Client: The target is an Hpt domain-containing protein from Oscillibacter sp., and the binder is a nanobody, numbered sequentially along its chain.

Target sequence: MTLDQFYRAVGGTAAEAAPRLGGADHALRFLRLFPLDDSFPQLSEALGRGDVQTAFRAAHTLKGVAANLGLERLRALASDMTECLRRGDLSGAQARLAETETAYRRVLAALEELK

Starting nanobody: QVQLQESGGGLVQAGGSLRLSCAASGNISRLGLLGWYRQAPGKERELVASINRLGDINYADSVKGRFTISRDNAKNTVYLQMNSLKPEDTAVYYCAANLSLLAALFNLDLEESYYWGQGTQVTVSS

Structure prediction before any mutation:
């Protein structure tokens, strides 16, 4: 799988991400670190126990990481959850978790083929 | 969830030493970044020393060769050994953690992506 194919599969654009990250080789290095990022697992765990503050921090972090990696679909979903949690709307964030998890798992699956 | 508690601050004469400790709740080996920041009166909070999940260590230029960061994963504790202290080192020192290695590498928003301790005062008299 090429870098362009990867971004199409996950709902992003290589043209926006690669220059921001210092070129295609640097983009690949940062993308290969994404499986080590615990923002989504922390978000999911915090929502499961109703911890709005921890969930907010994790969602906000995931949004920023996704934005910098050019993962636009995941960024948008994380942004919606961040705004729910900013206003204390736990139910709104919980309602969005399944779709956000699907987008997250799609990134991880695509990264396995990018190797 | 990470909770951080600093200890070891105090008053010391210039040229002296202090060791700061930060006890963490939870498994520090999974955190993307652990570190120490400081804030002097009227100044912005600044990085002093950090260690990331990959083992990379960074120091502010002003403390290189004088300060040493270390961690003990079994005790869930991060340390800052401060030697050859100067009056300019006077500040509130904060233990900090970031969940995300990538957020730390991208230098994302300090207030919203980090967990912070309550701070410990270090005062260096001349």
């Amino acid at each position: 799988m090429t870098l362009d194919q990867f971004y199409r599969a996950v709902g992003g654009t290589a043209a926006e991400a690669a220059p921001r990250l210092g070129g295609a080789d640097h983009a690949l290095r940062f993308l290969r670190l994404f499986p080590l990022d615990d923002s989504f697992p922390q978000l999911s765990e915090a929502l499961g126990r109703g911890d709005v503050q921890t969930a907010f921090r994790a969602a906000h972090t995931l949004k920023g990481v996704a934005a910098n990696l050019g993962l636009e679909r995941l960024r948008a979903l994380a942004s919606d959850m961040t705004e729910c949690l900013r206003r204390g709307d736990l139910s709104g964030a919980q309602a969005r978790l399944a779709e956000t998890e699907t987008a997250y798992r799609r990134v991880l699956a695509a990264l396995e083929e990018l190797k | 969830q990470v909770q951080l508690q600093e200890s070891g601050g105090g008053l010391v004469q210039a040229g002296g030493s202090l060791r700061l400790s930060c006890a963490a709740s939870g498994n520090i080996s999974r955190l993307g970044l652990l570190g120490w920041y400081r804030q002097a009166p009227g100044k912005e909070r600044e990085l002093v020393a950090s260690i990331n999940r990959l083992g990379d260590i960074n120091y502010a230029d002003s403390v290189k060769g004088r300060f040493t960061i270390s961690r003990d994963n079994a005790k869930n504790t991060v340390y800052l050994q401060m030697n050859s202290l100067k009056p300019e080192d006077t500040a509130v020192y904060y233990c900090a953690a970031n969940l995300s290695l990538l957020a730390a590498l991208f230098n994302l928003d300090l207030e919203e992506s980090y967990y912070w301790g309550q701070g410990t005062q270090v005062t260096v008299s001349s």

Consultant: All structures and binding changes here are computed predictions, not measurements.

Client: Is it correct to say that L105E, in CDR3, outperforms the starting design?

Consultant: Yes, it is predicted to bind far better. Glu105 rests against the target's Phe30, as the leucine did, while the loop's other contacts shift. Binder Leu102 trades target Phe34 and Val65 for Phe30, Leu101 reaches target Leu36, and Asp109 meets target His60. Glutamate may suit a partly exposed position, its carbons touching the ring while its charge faces water, but no new salt bridge explains the gain. This variant becomes the baseline.

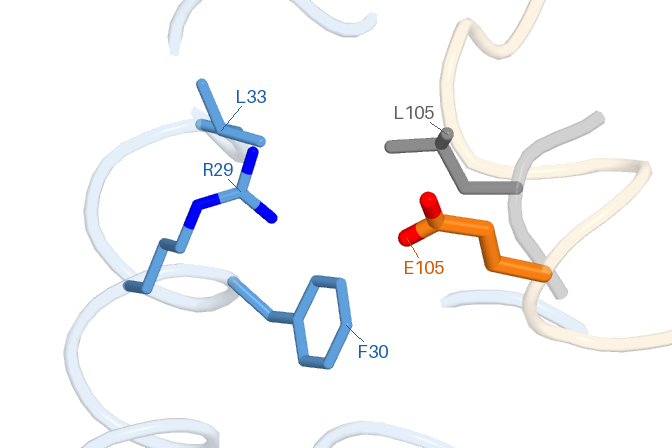
L105E beside target Arg29, Phe30 and Leu33, with the old side chain gray, the new one orange and target residues blue. Only one of the repeated predictions is pictured each time, with dashes for its possible hydrogen bonds; the text goes by what most predictions agree on, which may be fewer bonds.

Client: Does L99A, also in CDR3, weaken or strengthen the grip?

Consultant: It strengthens the predicted grip. Leu99 lay against the target's Gln42 and Ala58. Alanine keeps Gln42, adds Ser39 and forms a backbone-to-backbone hydrogen bond with target Asp38. The smaller side chain probably lets the main chain approach more closely. L99A joins the baseline.

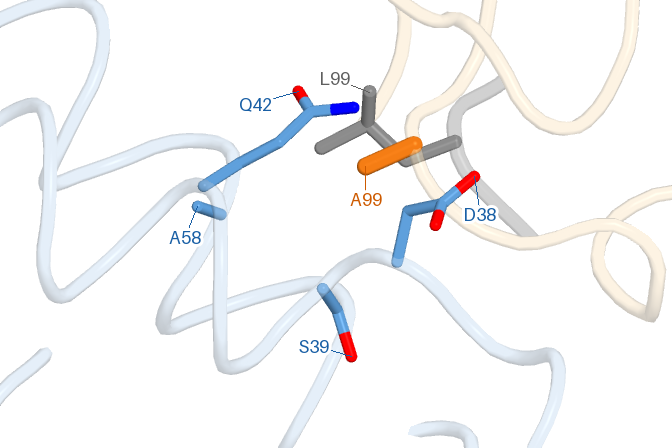
L99A with target Asp38, Ser39, Gln42 and Ala58.

Client: After I28F in CDR1, how well does the nanobody bind?

Consultant: Probably about as well as before. Neither isoleucine nor phenylalanine makes lasting contact with the target, so the ring seems to have nothing to offer here. Ile28 stays.

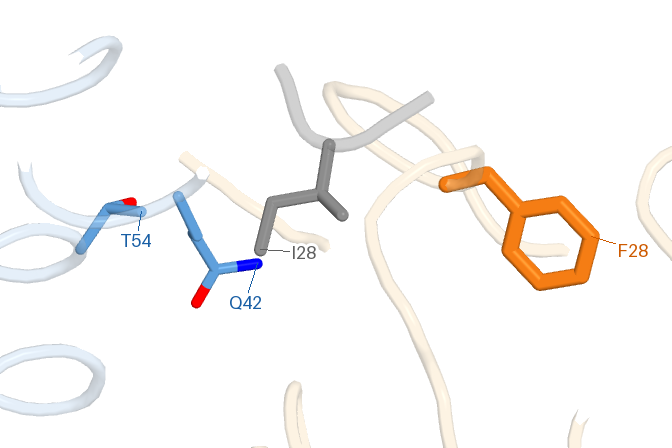
I28F with target Gln42 and Thr54.

Client: Would A99F outperform the baseline?

Consultant: No, predicted binding is on par. Phenylalanine keeps target Gln42 and reaches Thr54, Arg57 and Ala58, but gives up Ser39 and the backbone bond to Asp38. Binder Arg30 also loses its backbone bond to Gln42. Broader packing may offset the lost bonds, so small size is not the only workable option. We keep Ala99.

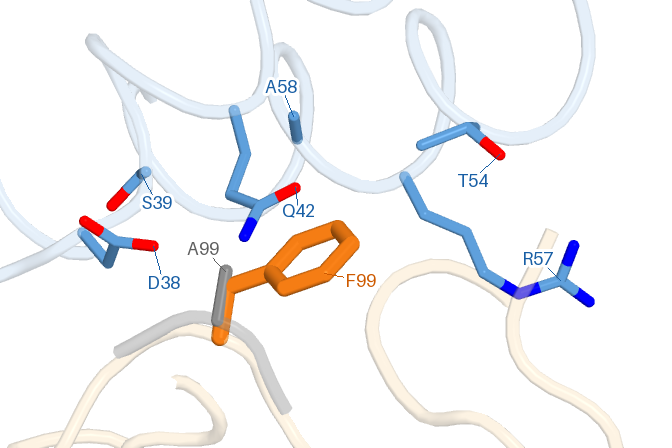
A99F with target Asp38, Ser39, Gln42, Thr54, Arg57 and Ala58.

Client: Does I28V+G32S, both in CDR1, loosen or tighten the hold?

Consultant: Neither, the modelled hold is essentially unchanged. Val28 remains out of steady contact, while Ser32 gives target Asp38 a hydrogen bond that glycine did not. Binder Ala99 and Leu101 swap some packing partners, and Arg30 loses its backbone bond to target Gln42. These changes may simply cancel out, and neither mutation is kept.

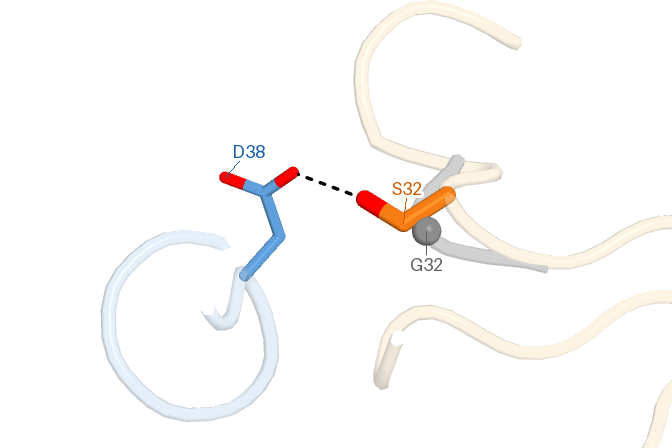
G32S with target Asp38.

Client: How well does it bind after R53K+Y114F, in CDR2 and CDR3?

Consultant: Probably better than before. Lys53 preserves arginine's salt bridge to target Asp38 and its hydrogen bond to the Leu36 backbone, and now also packs against Leu36. Phe114 keeps tyrosine's backbone bond to target Arg57, which needs no hydroxyl. Binder Arg30's backbone bond to Gln42 drops out. Lysine's added packing could help, but the two mutations cannot be credited separately. Both enter the baseline.

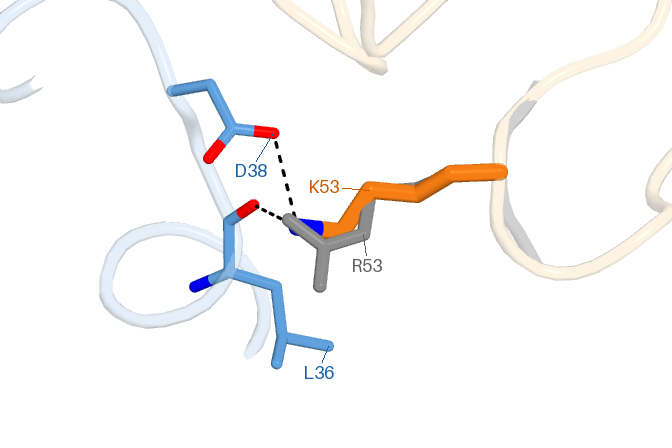
R53K with target Leu36 and Asp38.

Client: Is it fair to say that N27S, in CDR1, beats this baseline?

Consultant: No, the prediction puts them level. Asn27 leans on the target's Arg49, whereas the shorter serine only grazes it. That contact appears to contribute little, and Asn27 stays.

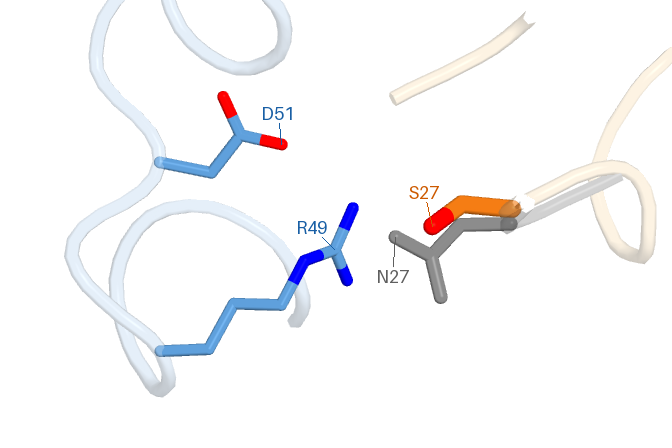
N27S with target Arg49 and Asp51.

Client: Does N98D, in CDR3, weaken or strengthen binding?

Consultant: It greatly weakens predicted binding. Asn98 hardly reaches target Thr61, while aspartate packs against it and forms a hydrogen bond. However, three other bonds disappear: binder Ala99's backbone to target Asp38, Ser113's backbone to Thr61, and Tyr115 to Gln42. A negative charge in this sheltered spot may be costly and may unsettle the loop. We retain Asn98.

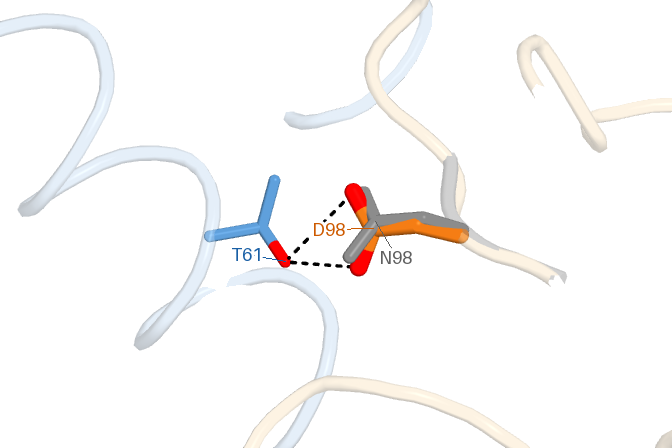
N98D with target Thr61.

Client: After R30K+F114V, in CDR1 and CDR3, how well does it bind?

Consultant: Probably far less well. Arg30 lies across the target's Asp38, Pro41, Gln42 and Glu45, with salt bridges to both acids. Lysine, despite having the same charge, makes only a backbone bond to Gln42. Val114 loses the bond to target Arg57 and scarcely touches it.

Binder Gln1 gains a backbone bond to target Asp51, but Ala99 loses its bond to Asp38, and Leu108 and Ser113 lose contacts with Thr61. Either mutation could be responsible, and both are dropped.

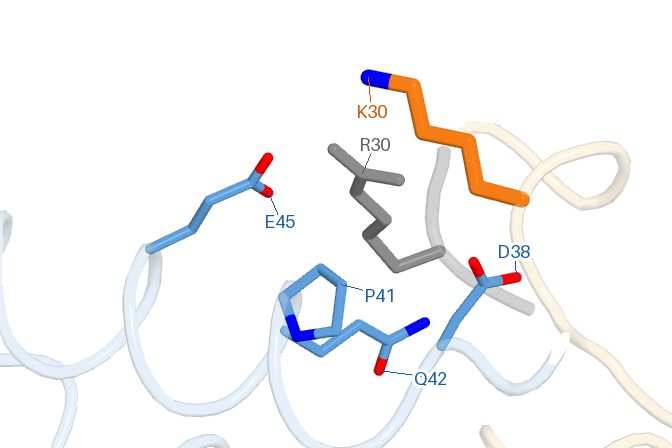
R30K with target Asp38, Pro41, Gln42 and Glu45.

Client: Does L108S, in CDR3, outperform the baseline?

Consultant: No, it is predicted to bind less well. Leu108 covers the target's Thr61 and Gly64, where the lack of a side chain leaves the helix surface open to a hydrophobic partner. Serine makes no stable contact. Binder Asn98 gains a bond to Thr61, but Ala99 and Ser113 lose their backbone bonds to the target, and Ala99 leaves Ser39. Leucine seems to help seat the whole loop, and it stays.

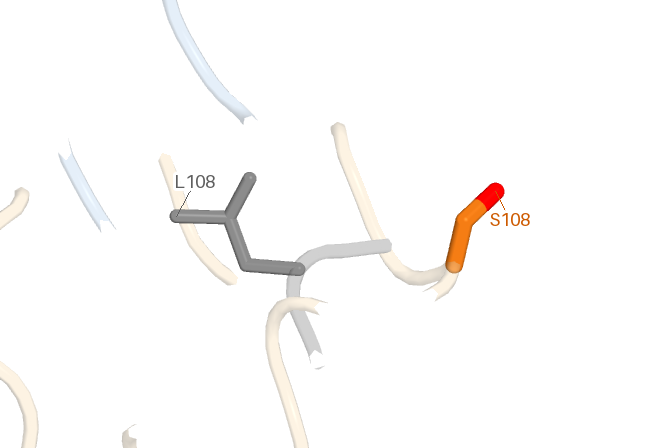
L108S, with the old binder laid onto the new pose and no target residue near enough to draw.

Client: Would R30H+S113Y, in CDR1 and CDR3, weaken or strengthen the grip?

Consultant: The computed grip is much weaker. His30 touches the same four target residues as arginine, but replaces both salt bridges with one hydrogen bond to Glu45. Tyr113 packs against target His60 and Thr61, as serine did, yet loses the backbone bond to Thr61. Binder Asn98 bonds to Thr61 instead, while Leu108 leaves it and Asp109 leaves His60. The bulky ring may crowd the loop off this helix, though the pair hides each mutation's share. Neither is kept.

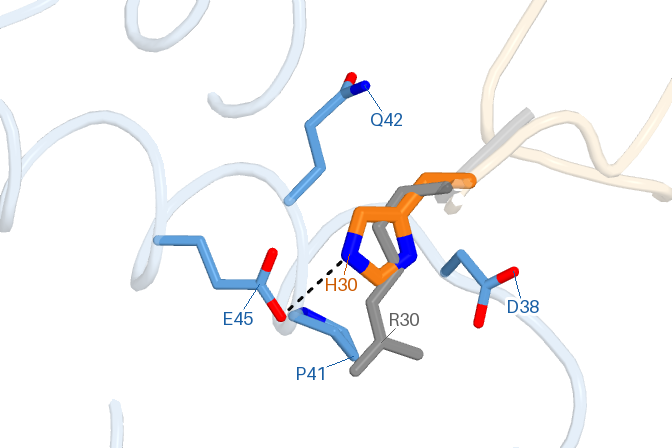
R30H with target Asp38, Pro41, Gln42 and Glu45.

Client: And how well does it bind after Y115H, at the end of CDR3?

Consultant: Probably about as well as before. Tyr115 hydrogen-bonds to target Gln42 and packs against it and Arg57. Histidine keeps Arg57 and exchanges Gln42 for Thr54. Binder Gln1 and Asn98 gain bonds to target Asp51 and Thr61, respectively. Either ring seems able to lie against the arginine, and Tyr115 stays.

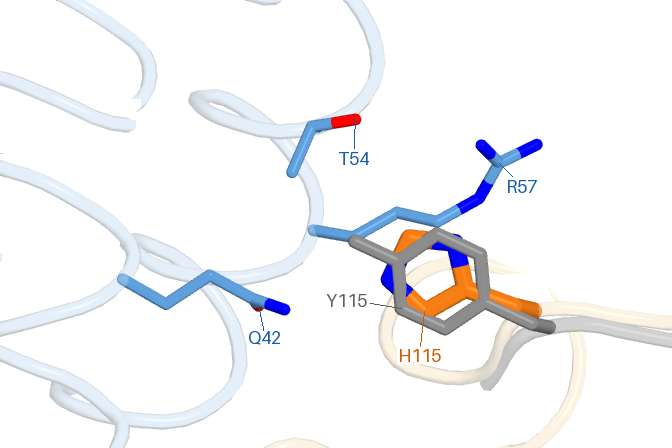
Y115H with target Gln42, Thr54 and Arg57.

Client: Is it correct that R30L, on its own, improves on the baseline?

Consultant: No, the two are expected to bind similarly. Leucine loses both salt bridges, but still packs against target Asp38, Pro41 and Gln42, and adds a backbone bond to Gln42. Covering this patch may matter more than pairing its charges, since exposed salt bridges compete with water. That also suggests lost salt bridges alone do not explain the predicted declines in the Lys30 and His30 variants. The baseline keeps Arg30.

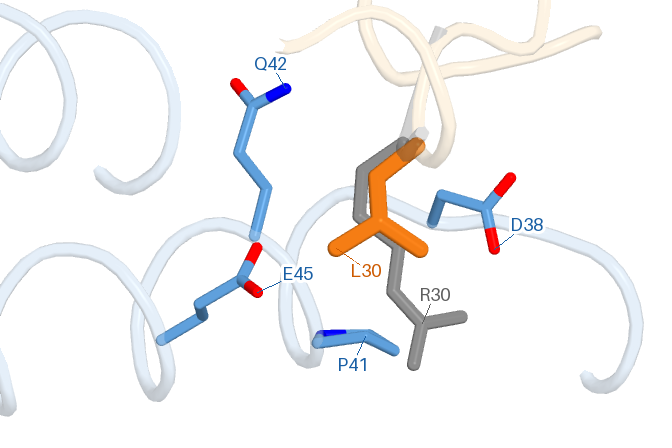
R30L with target Asp38, Pro41, Gln42 and Glu45.

Client: Does E112I, in CDR3, loosen or tighten the hold?

Consultant: It loosens the predicted hold. Both side chains pack against the target's Phe56 and His60, but only glutamate hydrogen-bonds to His60 and forms a salt bridge with Arg86. Binder Ser113 also shifts, exchanging its His60 packing and backbone bond to Thr61 for other hydrogen bonds to those residues. This site appears to need polar pairing as well as packing, so Glu112 stays.

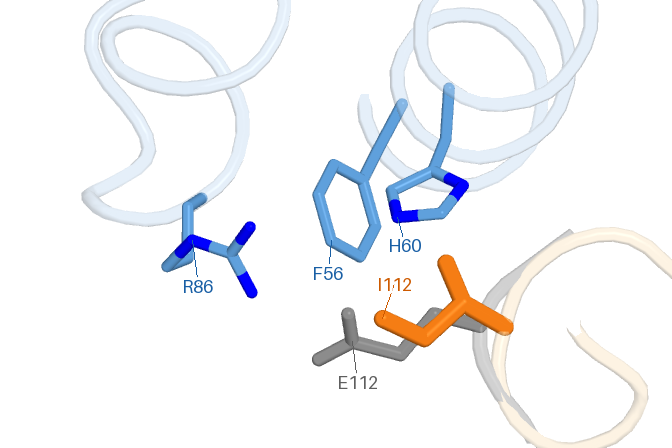
E112I with target Phe56, His60 and Arg86.

Client: After S100Y in CDR3, how well does it bind?

Consultant: Probably far less well. Ser100 hydrogen-bonds to Asp37, in a target loop. With tyrosine there is no reliable predicted arrangement of the complex, so its contacts cannot be described. The ring may be too large for the space that serine occupies. We keep Ser100.

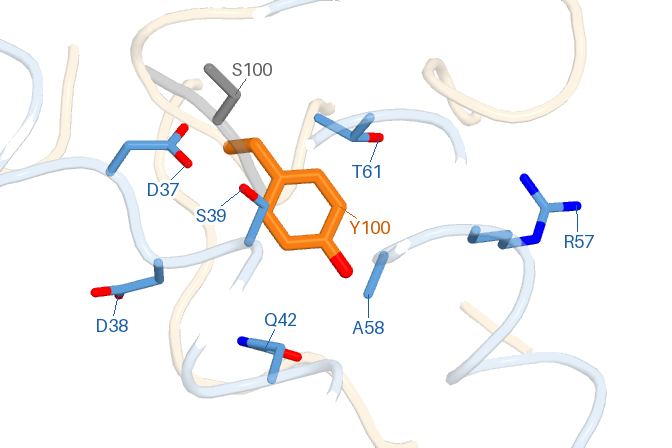
S100Y with target Asp37, Asp38, Ser39, Gln42, Arg57, Ala58 and Thr61.

Client: Which design comes out best overall?

Consultant: The one carrying R53K+L99A+Y114F+L105E. It is predicted to bind far better than the start, with a confidently modelled interface.

Final nanobody: QVQLQESGGGLVQAGGSLRLSCAASGNISRLGLLGWYRQAPGKERELVASINKLGDINYADSVKGRFTISRDNAKNTVYLQMNSLKPEDTAVYYCAANASLLAAEFNLDLEESFYWGQGTQVTVSS

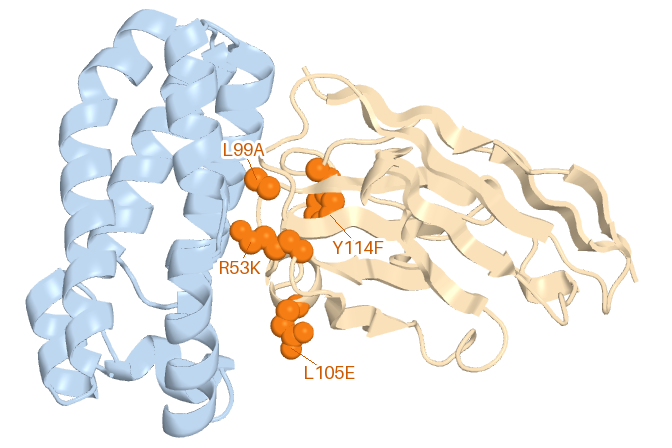
The whole final complex, with the target pale blue, the binder pale orange and side chains that differ from the start as orange spheres.

Client: So what does this target want from a binder?

Consultant: The predictions favor an interface carried mainly by CDR3. Around target Asp37 and Asp38, they favor a small hydrogen-bonding Ser100, alanine or phenylalanine over leucine at binder position 99, and Lys53 paired with Asp38. Along the helix bearing target His60 and Thr61, they favor hydrophobic Leu108 and acidic Glu112, which also reaches Arg86. Binder Ser113's backbone bond to Thr61 looks worth protecting, since every variant seen to lose it has weaker predicted binding.

Beside target Phe30, glutamate is preferred to leucine at binder position 105. Binder Phe106 covers the hydrophobic patch of Leu21, Phe30, Val65 and Leu69, though no variant tests it. Rings at binder positions 114 and 115 are compatible with target Arg57, position 30 accepts arginine or leucine, and positions 27 and 28 seem tolerant.

The predictions argue against aspartate at binder position 98, tyrosine at 100, serine at 108, isoleucine at 112, and the pairs R30K+F114V and R30H+S113Y.